# Side-chain replacements in a minibinder against a Halorientalis DNA-binding protein

The target is a DNA-binding protein from Halorientalis, or possibly one domain of it.

Target sequence: MGTIVEAQVPASEFALGDTVASVPDVSFEPVRTVSAGTERPLPFLWAAAPEFDRLDEALRADESTADVHRLVRDGNHVLYAVRWQSRVRALVQLVAVEDGTLLDARLHDDTWKLRVLFPEKAAMSSFYDTCRNYGLDIDVNRVNGLESVVRHGGTRLSPEQYEALSEALEADYYGVPRGSTLVELSDRLDVSHQAVSERLRRAHQSLIESSLHDGLTPDEPHP

Starting binder: SLAEYKRELREVLAGIVEAADNPDSPLFAARVQELKEMLASMRRRWNSPALDFVQDIIEDLDAQN

The predicted pose of the binder on its target:
Amino acid sequence: MGTIVEAQVPASEFALGDTVASVPDVSFEPVRTVSAGTERPLPFLWAAAPEFDRLDEALRADESTADVHRLVRDGNHVLYAVRWQSRVRALVQLVAVEDGTLLDARLHDDTWKLRVLFPEKAAMSSFYDTCRNYGLDIDVNRVNGLESVVRHGGTRLSPEQYEALSEALEADYYGVPRGSTLVELSDRLDVSHQAVSERLRRAHQSLIESSLHDGLTPDEPHP
Amino acid sequence: SLAEYKRELREVLAGIVEAADNPDSPLFAARVQELKEMLASMRRRWNSPALDFVQDIIEDLDAQN
């Protein structure tokens, strides 16, 4: 069964380490409609930065880039075409060797957040072991089954958050007037009142954030 | 075997990362040549589009220096 892994790696260990060290408050996200192939990984990136003259210079000087072209500016964002040096290309190929597919890679706060699809849980374990064997500092944050991701429209809900939200909808908790209370939900879920409240708040945050960032615009990075 | 292919490809890719991390090493050229020879050995035994891509990566690594 397919699995999506969310992981973090420092920019200094993957890509653009020199850039984020020299340009404050810069972030990057990929063009969402471009497949993350292994032959030319992350070929187009939206950048958000306080100024772009310094950014152009930093990107071209960065040891992880082989070629950088500014394509277009759209408000507070600039689209770059990037060709990566061999180290980055080889790292992305290591994901493919372990049967992973890099779906998304976002750079924020000097850390890349990666989303990788593995066809089997064993492939994910092999990938993690490979990273450890070669000293890559990868921190796995979340592991989601592919069916869960598809059912939730790509929303990053934990199973507990999804369950709480589903029960609340089923019990008409969000109705006006309400068809149930938080206490009634806590009884249905067999957890404390405080646990239900917390799960619902976290679920709401995830759904709101996902809904506000859904689409092709570059000005709202994923969390 | 598929397991042998993956193990050798992993070794080549890890070697590329290690060489790229040490571009000023006096051994850089020797490491790149070793990677080329490892890949050539693999290409004699397997026919895979991935090996063409890795060849390009090694050639670009060589051209960096």

All structures and binding effects here are computed estimates, and none has been measured.

## Helix 3 and the charged residues of helix 1

The first trial changes binder Lys6 to Asn and Ile57 to Arg. Lys6 forms a salt bridge with target Asp99, while Ile57 packs against target Ser86 and Arg89 and hydrogen-bonds to Ser86 through its backbone. The predicted verdict is a severely impaired binder, with no reliable docking. Losing the salt bridge and putting a positive charge beside Arg89 could each be responsible.

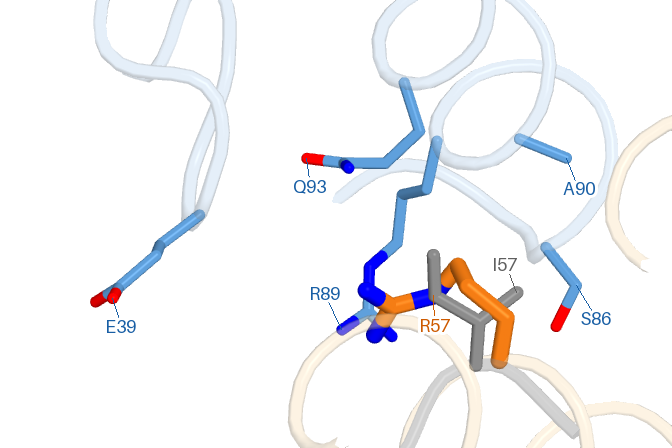
Ile57 to Arg, overlaid on the earlier pose near target Ser86 and Arg89, with the old side chain gray, the new one orange and target residues blue. Here and below, any dashes link polar atoms that lie close in one sampled model; the text counts only contacts that most of the models share.

Trial 2 changes Ile57 to Leu and Leu61 to Tyr. Like Ile57, Leu61 rests on target Ser86 and makes a backbone hydrogen bond to it. Predicted binding under this pair is greatly impaired, and the binder finds no convincing position. Tyrosine's bulk looks the likelier problem, though this trial cannot separate the two.

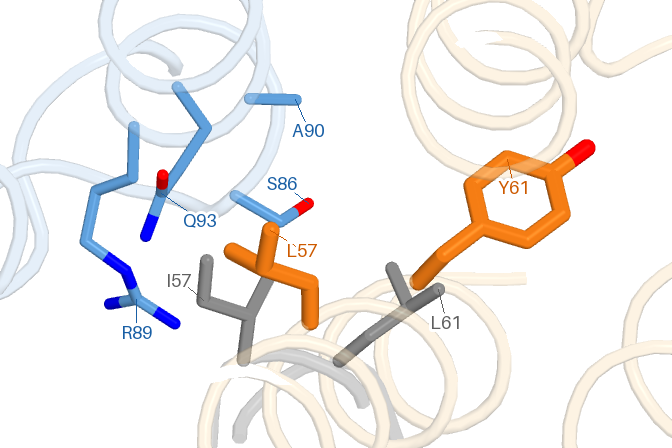
Ile57 to Leu and Leu61 to Tyr, with target Ser86, Arg89, Ala90 and Gln93.

Trial 3 changes Arg10 to Leu and Val17 to Asp. Arg10 pairs with target Glu98 and lies against Thr130, and Val17 touches target Arg87 and Leu91. For this variant, the interface is expected to bind far worse, and its geometry is uncertain. Leucine cannot form the salt bridge, and aspartate would be costly to bury against Leu91, so either may matter.

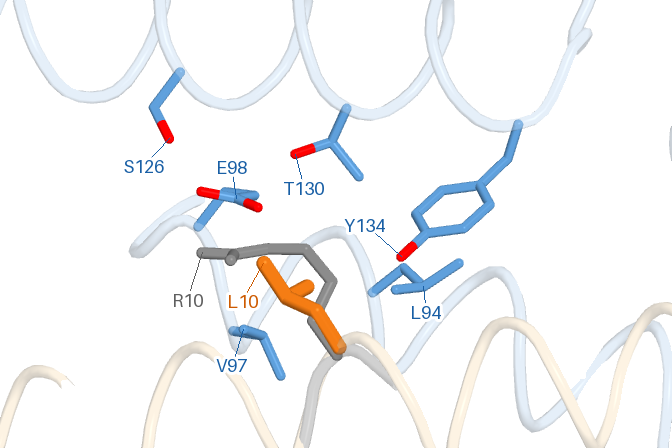
Arg10 to Leu, overlaid on the earlier pose near target Glu98 and Thr130.

Trial 4 takes Leu61 to Tyr alone, at the contact with target Ser86. When this is modeled, the complex is strongly destabilized and has no dependable pose. The ring probably does not fit where the helix runs so close to Ser86. This replacement could account for trial 2 by itself, leaving Ile57 to Leu unjudged.

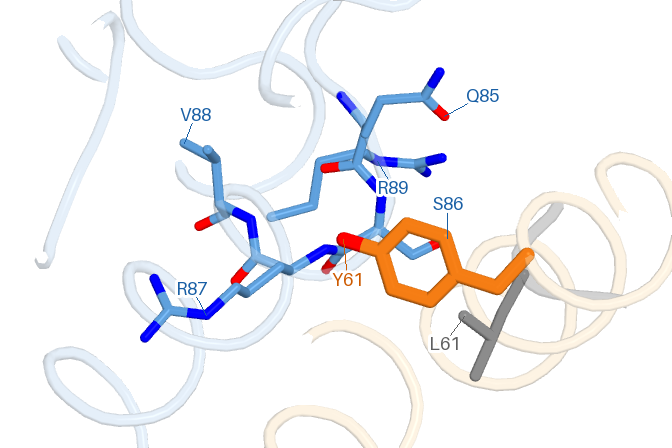
Leu61 to Tyr, overlaid on the earlier pose beside target residues Gln85 through Arg89.

Trial 5 changes Glu11 to Tyr and Leu61 to Asn. Glu11 has no lasting target contact, while Leu61 sits on target Ser86. Next to the current lead, still the starting design, the variant is predicted to bind far worse, with no clear placement. Asparagine is near leucine in size but polar, which suggests that position 61 needs nonpolar character too, although Tyr11 may contribute.

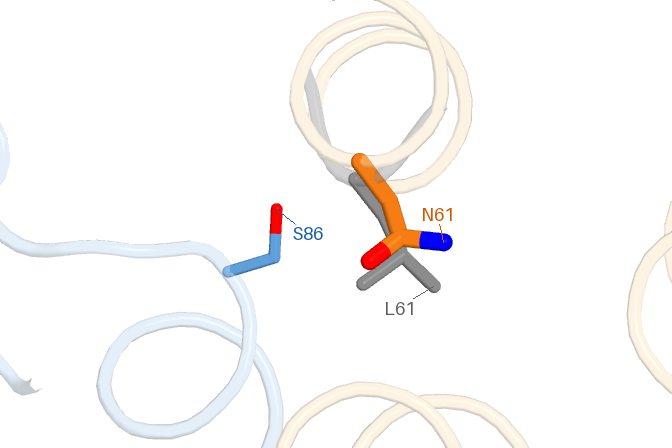
Leu61 to Asn, overlaid on the earlier pose at target Ser86.

Trial 6 changes Arg10 to His and Asp21 to Gln. The original residues form salt bridges with target Glu98 and Arg87, respectively. The computed verdict is a much weaker binder. His10 hydrogen-bonds to Glu98, makes a backbone hydrogen bond to target Tyr134, and touches target Leu94, Val97 and Thr130. Gln21 still leans on Arg87, but binder Val17 loses that contact. Both salt bridges are gone, and the new neutral contacts apparently cannot compensate.

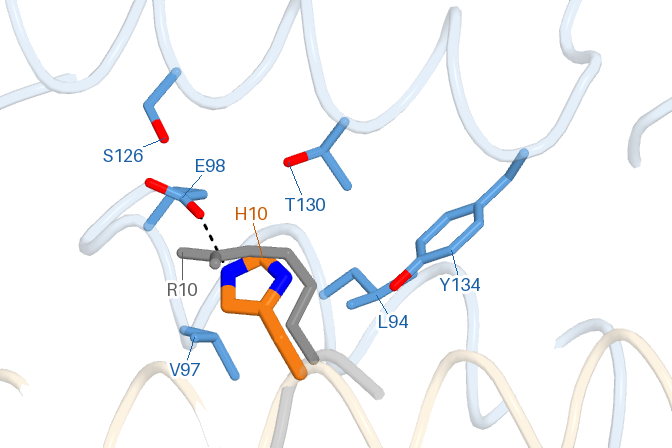
Arg10 to His, with target Leu94, Val97, Glu98, Thr130 and Tyr134.

## The nonpolar face of helix 1 and its neighbors

Trial 7 changes Ala14 to Ile and Arg43 to Lys. Ala14 touches target Tyr134, and Arg43, in helix 2, has no steady partner on the target. Predicted binding under this pair is improved, and the variant becomes the current lead. Ile14 reaches target Leu94 as well as Tyr134, and binder Lys6 gains contact with target Val97. Lys43 stays off the interface. Filling nonpolar space that alanine left empty is a plausible explanation, though the two replacements are not tested apart.

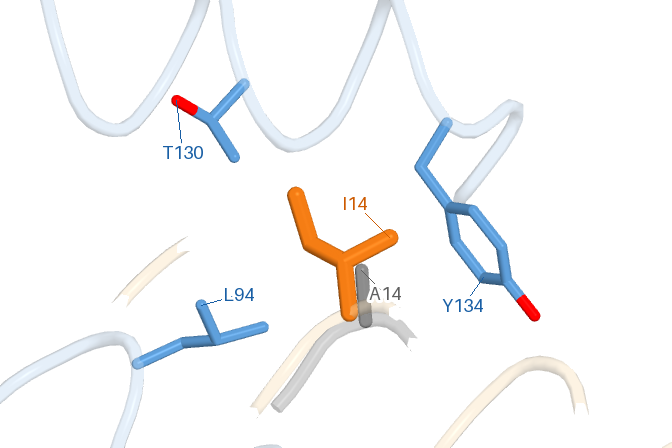
Ala14 to Ile, with target Leu94, Thr130 and Tyr134.

Trial 8 changes Leu9 to Ile, where the leucine packs against target Val97. For this variant, the interface is predicted to bind about as before, so the current lead stays. Ile9 keeps the contact, suggesting that Val97 is not particular about how its partner branches.

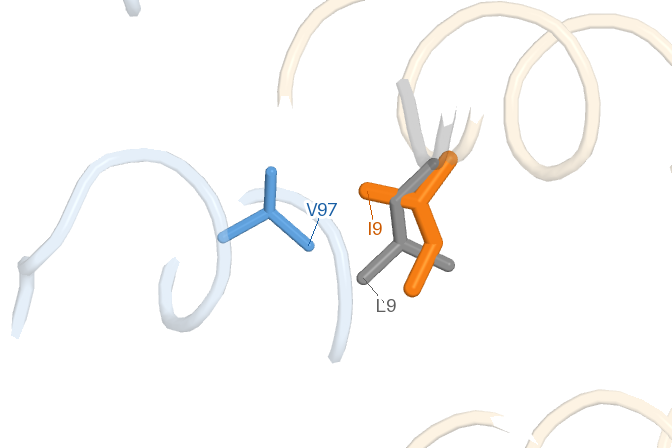
Leu9 to Ile beside target Val97.

Trial 9 changes Leu9 to Tyr, Glu18 to Leu and Ala20 to Met. In the current lead these touch target Val97, Tyr134 and Arg87, respectively. When the three are modeled, the complex is destabilized. Tyr9 keeps Val97 and adds a hydrogen bond to target Gln93, and Met20 stays on Arg87. However, Leu18 loses Tyr134, and binder Asp21 no longer packs against Arg87. Methionine may crowd that arginine, but no single cause can be assigned.

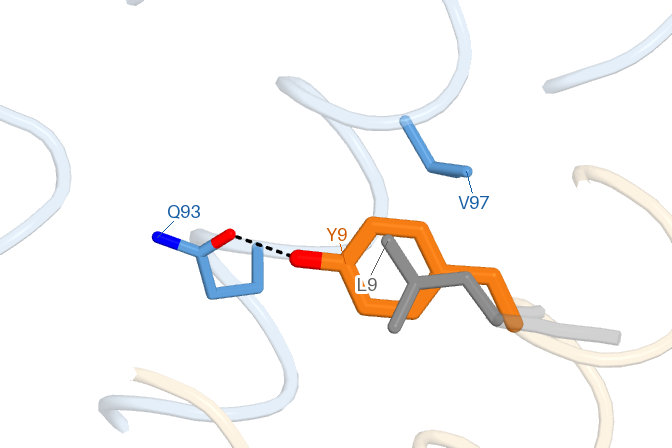
Leu9 to Tyr, with target Gln93 and Val97.

Trial 10 changes only Val17 to Asn. The valine now lies against target Arg87, Leu91 and Tyr134. Next to the current lead, the variant is expected to bind far worse, and it does not dock reliably. An amide among these nonpolar surfaces probably gives up water without finding new hydrogen bonds. The same reasoning fits the aspartate in trial 3.

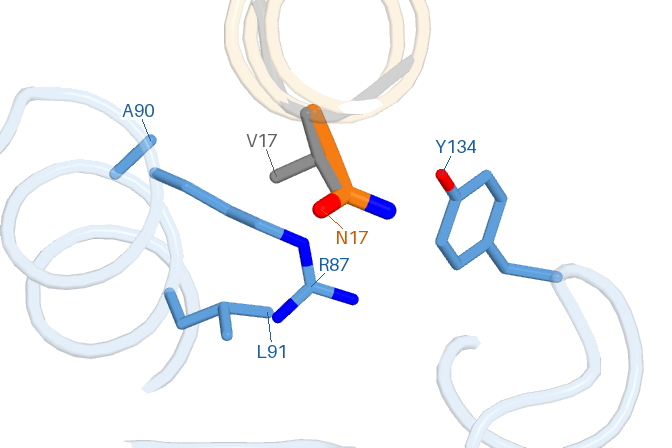
Val17 to Asn, overlaid on the earlier pose among target Arg87, Ala90, Leu91 and Tyr134.

Trial 11 changes Leu9 to Glu, Leu13 to Glu and Ala20 to Ile. Leu9 touches target Val97, Ala20 touches target Arg87, and Leu13 nestles among target Ala90, Gln93, Leu94 and Val97. The predicted verdict is a badly impaired binder with no settled pose. Burying a charge at position 13 is the main suspect, though the other replacements may add to the loss.

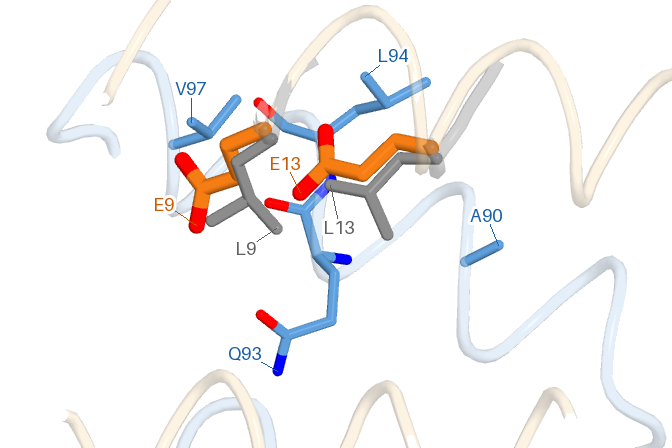
Leu13 to Glu and Leu9 to Glu, overlaid on the earlier pose near target Ala90, Gln93, Leu94 and Val97.

## The ends of the interface

Trial 12 changes Glu18 to Asn, Leu61 to Val and Gln64 to Ser. Glu18 touches target Tyr134, Leu61 sits on target Ser86, and Gln64 packs against target Gln85 while hydrogen-bonding to Ser86. Predicted binding under this set is impaired. Asn18 and Val61 keep their predecessors' contacts, but Ser64 only grazes Gln85 and loses the hydrogen bond. Shorter side chains may leave this end of helix 3 loosely seated.

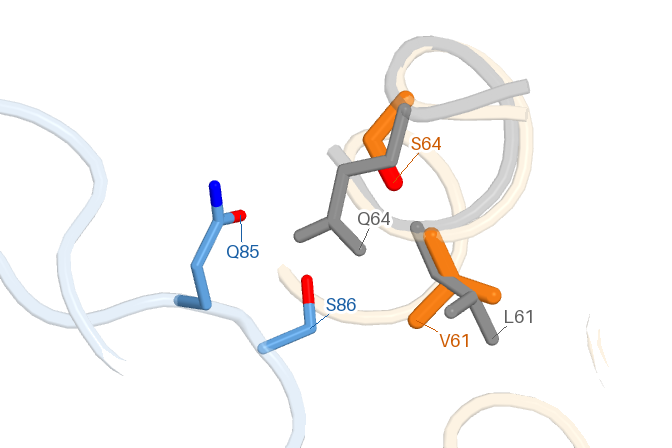
Leu61 to Val and Gln64 to Ser, with target Gln85 and Ser86.

Trial 13 changes Leu9 to Val, again opposite target Val97. For this variant, computed binding is essentially unchanged, and Leu9 is retained. The smaller side chain still reaches Val97, so a modest aliphatic group seems sufficient here.

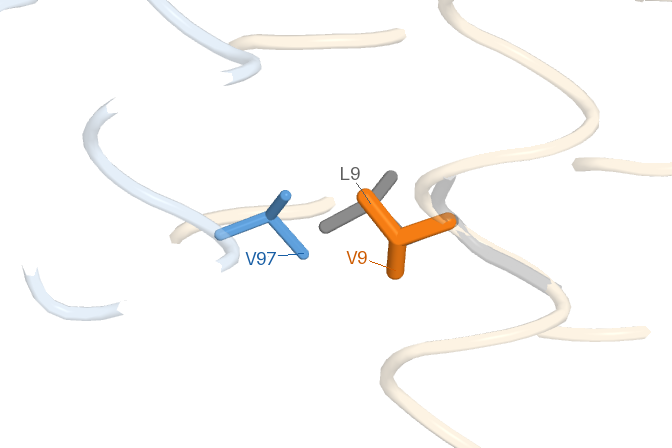
Leu9 to Val beside target Val97.

## Helix 2 and the start of helix 3

Trial 14 changes Leu35 to Pro, at a helix 2 position with no steady target contact. When this is modeled, the complex is stabilized, and the variant becomes the current lead. Pro35 also stays clear of the target, so the contacts do not explain the gain. Proline usually disrupts helices and may alter the binder's shape, but that is a guess.

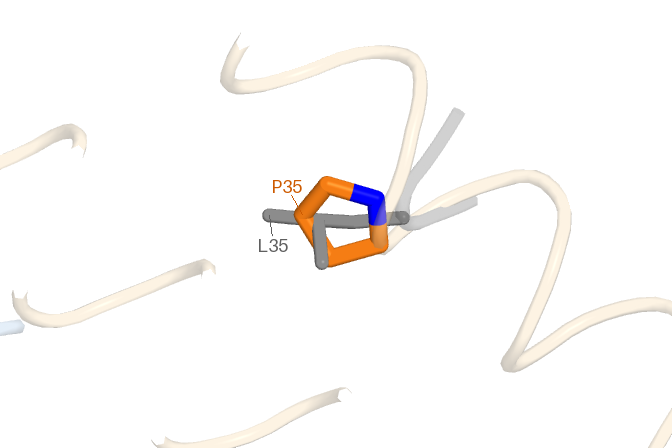
Leu35 to Pro, with no target residue close enough to draw.

Trial 15 changes binder Pro23 to Leu, Met38 to Gln and Phe53 to Ile. Pro23, in a loop, and Met38, in helix 2, make no lasting target contact, while Phe53 packs against target Glu39 and Gln93. Next to the current lead, the variant is predicted to bind better, and all three replacements are carried forward. Ile53 keeps both partners, Leu23 and Gln38 remain off the interface, and binder Gln64 gains a hydrogen bond to the backbone of target Ser86. Helix 3 may sit more favorably, but no one replacement can take the credit.

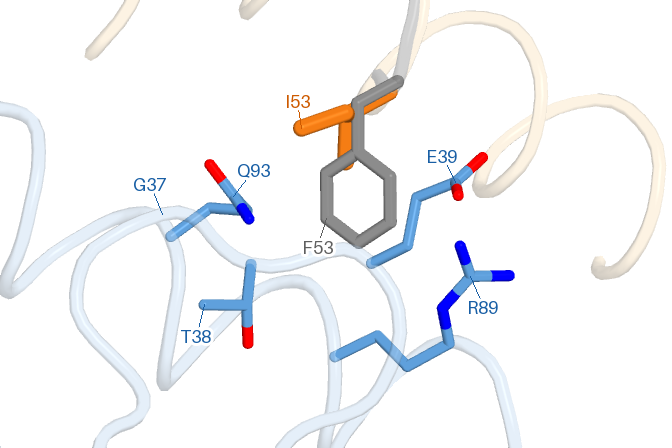
Phe53 to Ile, with target Thr38, Glu39, Arg89 and Gln93.

## The middle of helix 1

Trial 16 changes Arg10 to Gln and Val17 to Pro. Arg10 pairs with target Glu98 and both packs against and hydrogen-bonds to target Thr130. Val17 touches target Arg87 and Leu91. The predicted verdict is a far poorer binder that cannot be placed with confidence. Glutamine removes the charge, and proline probably distorts a helix that lies directly on the target.

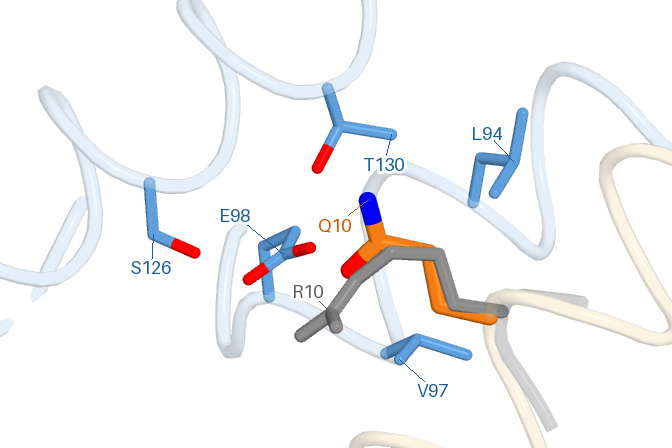
Arg10 to Gln, overlaid on the earlier pose near target Glu98 and Thr130.

Trial 17 changes only Ile14 to Gln, where the isoleucine spans target Leu94 and Tyr134. Predicted binding under this replacement is greatly impaired. Gln14 still touches Tyr134 and adds a backbone hydrogen bond to it, and binder Gln64 gains a hydrogen bond to target Ser86, but position 14 no longer reaches Leu94. Nonpolar packing seems to matter more than the added bonds, which supports the reading of trial 7.

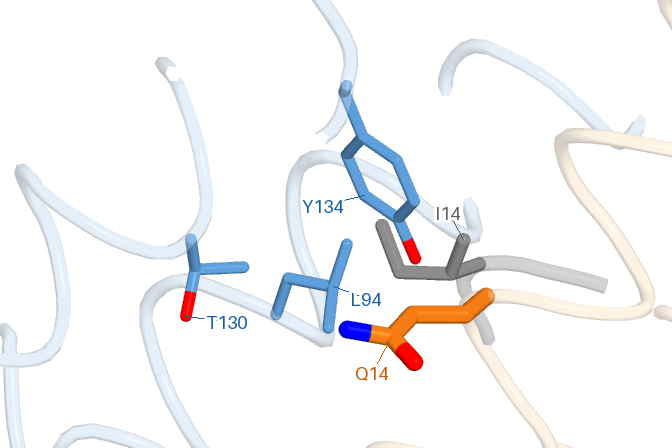
Ile14 to Gln, with target Leu94, Thr130 and Tyr134.

Trial 18 changes Ile16 to Met and Asp21 to Asn. Ile16 rests on target Ala90, and Asp21 packs against target Arg87 and forms a salt bridge with it. For this variant, the interface is expected to bind worse. Met16 only brushes Ala90, Asn21 keeps its packing but trades the salt bridge for a hydrogen bond, and Gln64 again gains a hydrogen bond to target Ser86. Looser packing and the lost charge could both contribute.

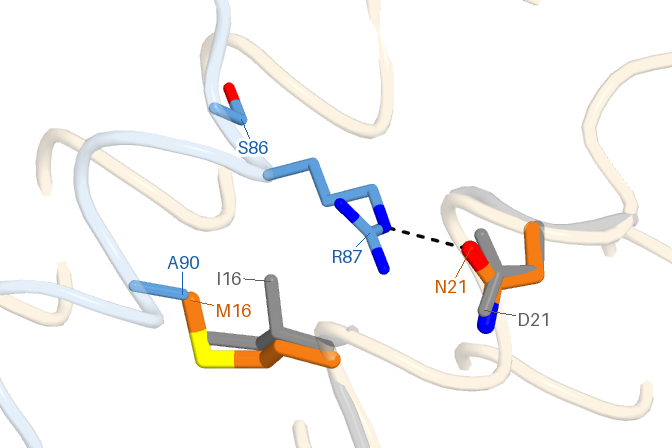
Asp21 to Asn and Ile16 to Met, with target Ser86, Arg87 and Ala90.

## The whole interface

The best design comes from trial 15 and carries Ala14 to Ile, Pro23 to Leu, Leu35 to Pro, Met38 to Gln, Arg43 to Lys and Phe53 to Ile. It is predicted to bind far better than the start, with a confidently modeled interface.

Final binder: SLAEYKRELREVLIGIVEAADNLDSPLFAARVQEPKEQLASMKRRWNSPALDIVQDIIEDLDAQN

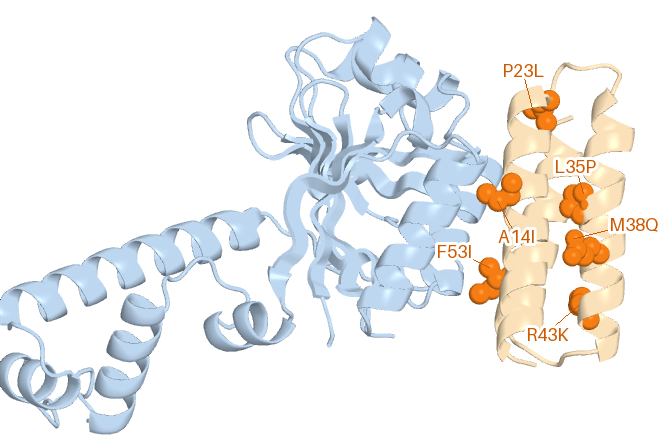
The final complex, with the target pale blue, the binder pale orange and side chains that differ from the start as orange spheres.

The predictions favor an aliphatic face on binder helix 1, with Leu13, Ile14, Ile16 and Val17 covering target Ala90, Leu91, Leu94 and Tyr134. The evidence is clearest at positions 14 and 17, where a single polar replacement is very costly. Position 9 accepts Leu, Ile or Val.

Around that face, they favor complementary charges: binder Lys6, Arg10 and Asp21 opposite target Asp99, Glu98 and Arg87. Every variant that neutralizes one fares worse, though always alongside another replacement. Binder Asp60 also pairs with target Arg89 but is never varied.

On helix 3, they favor isoleucines at 53 and 57, with Leu61 against target Ser86 and Gln64 long enough to reach Gln85 and Ser86. They argue against tyrosine at 61 and, less firmly, against arginine at 57, charge at 13, proline within helix 1, or giving up packing and salt bridges for extra hydrogen bonds.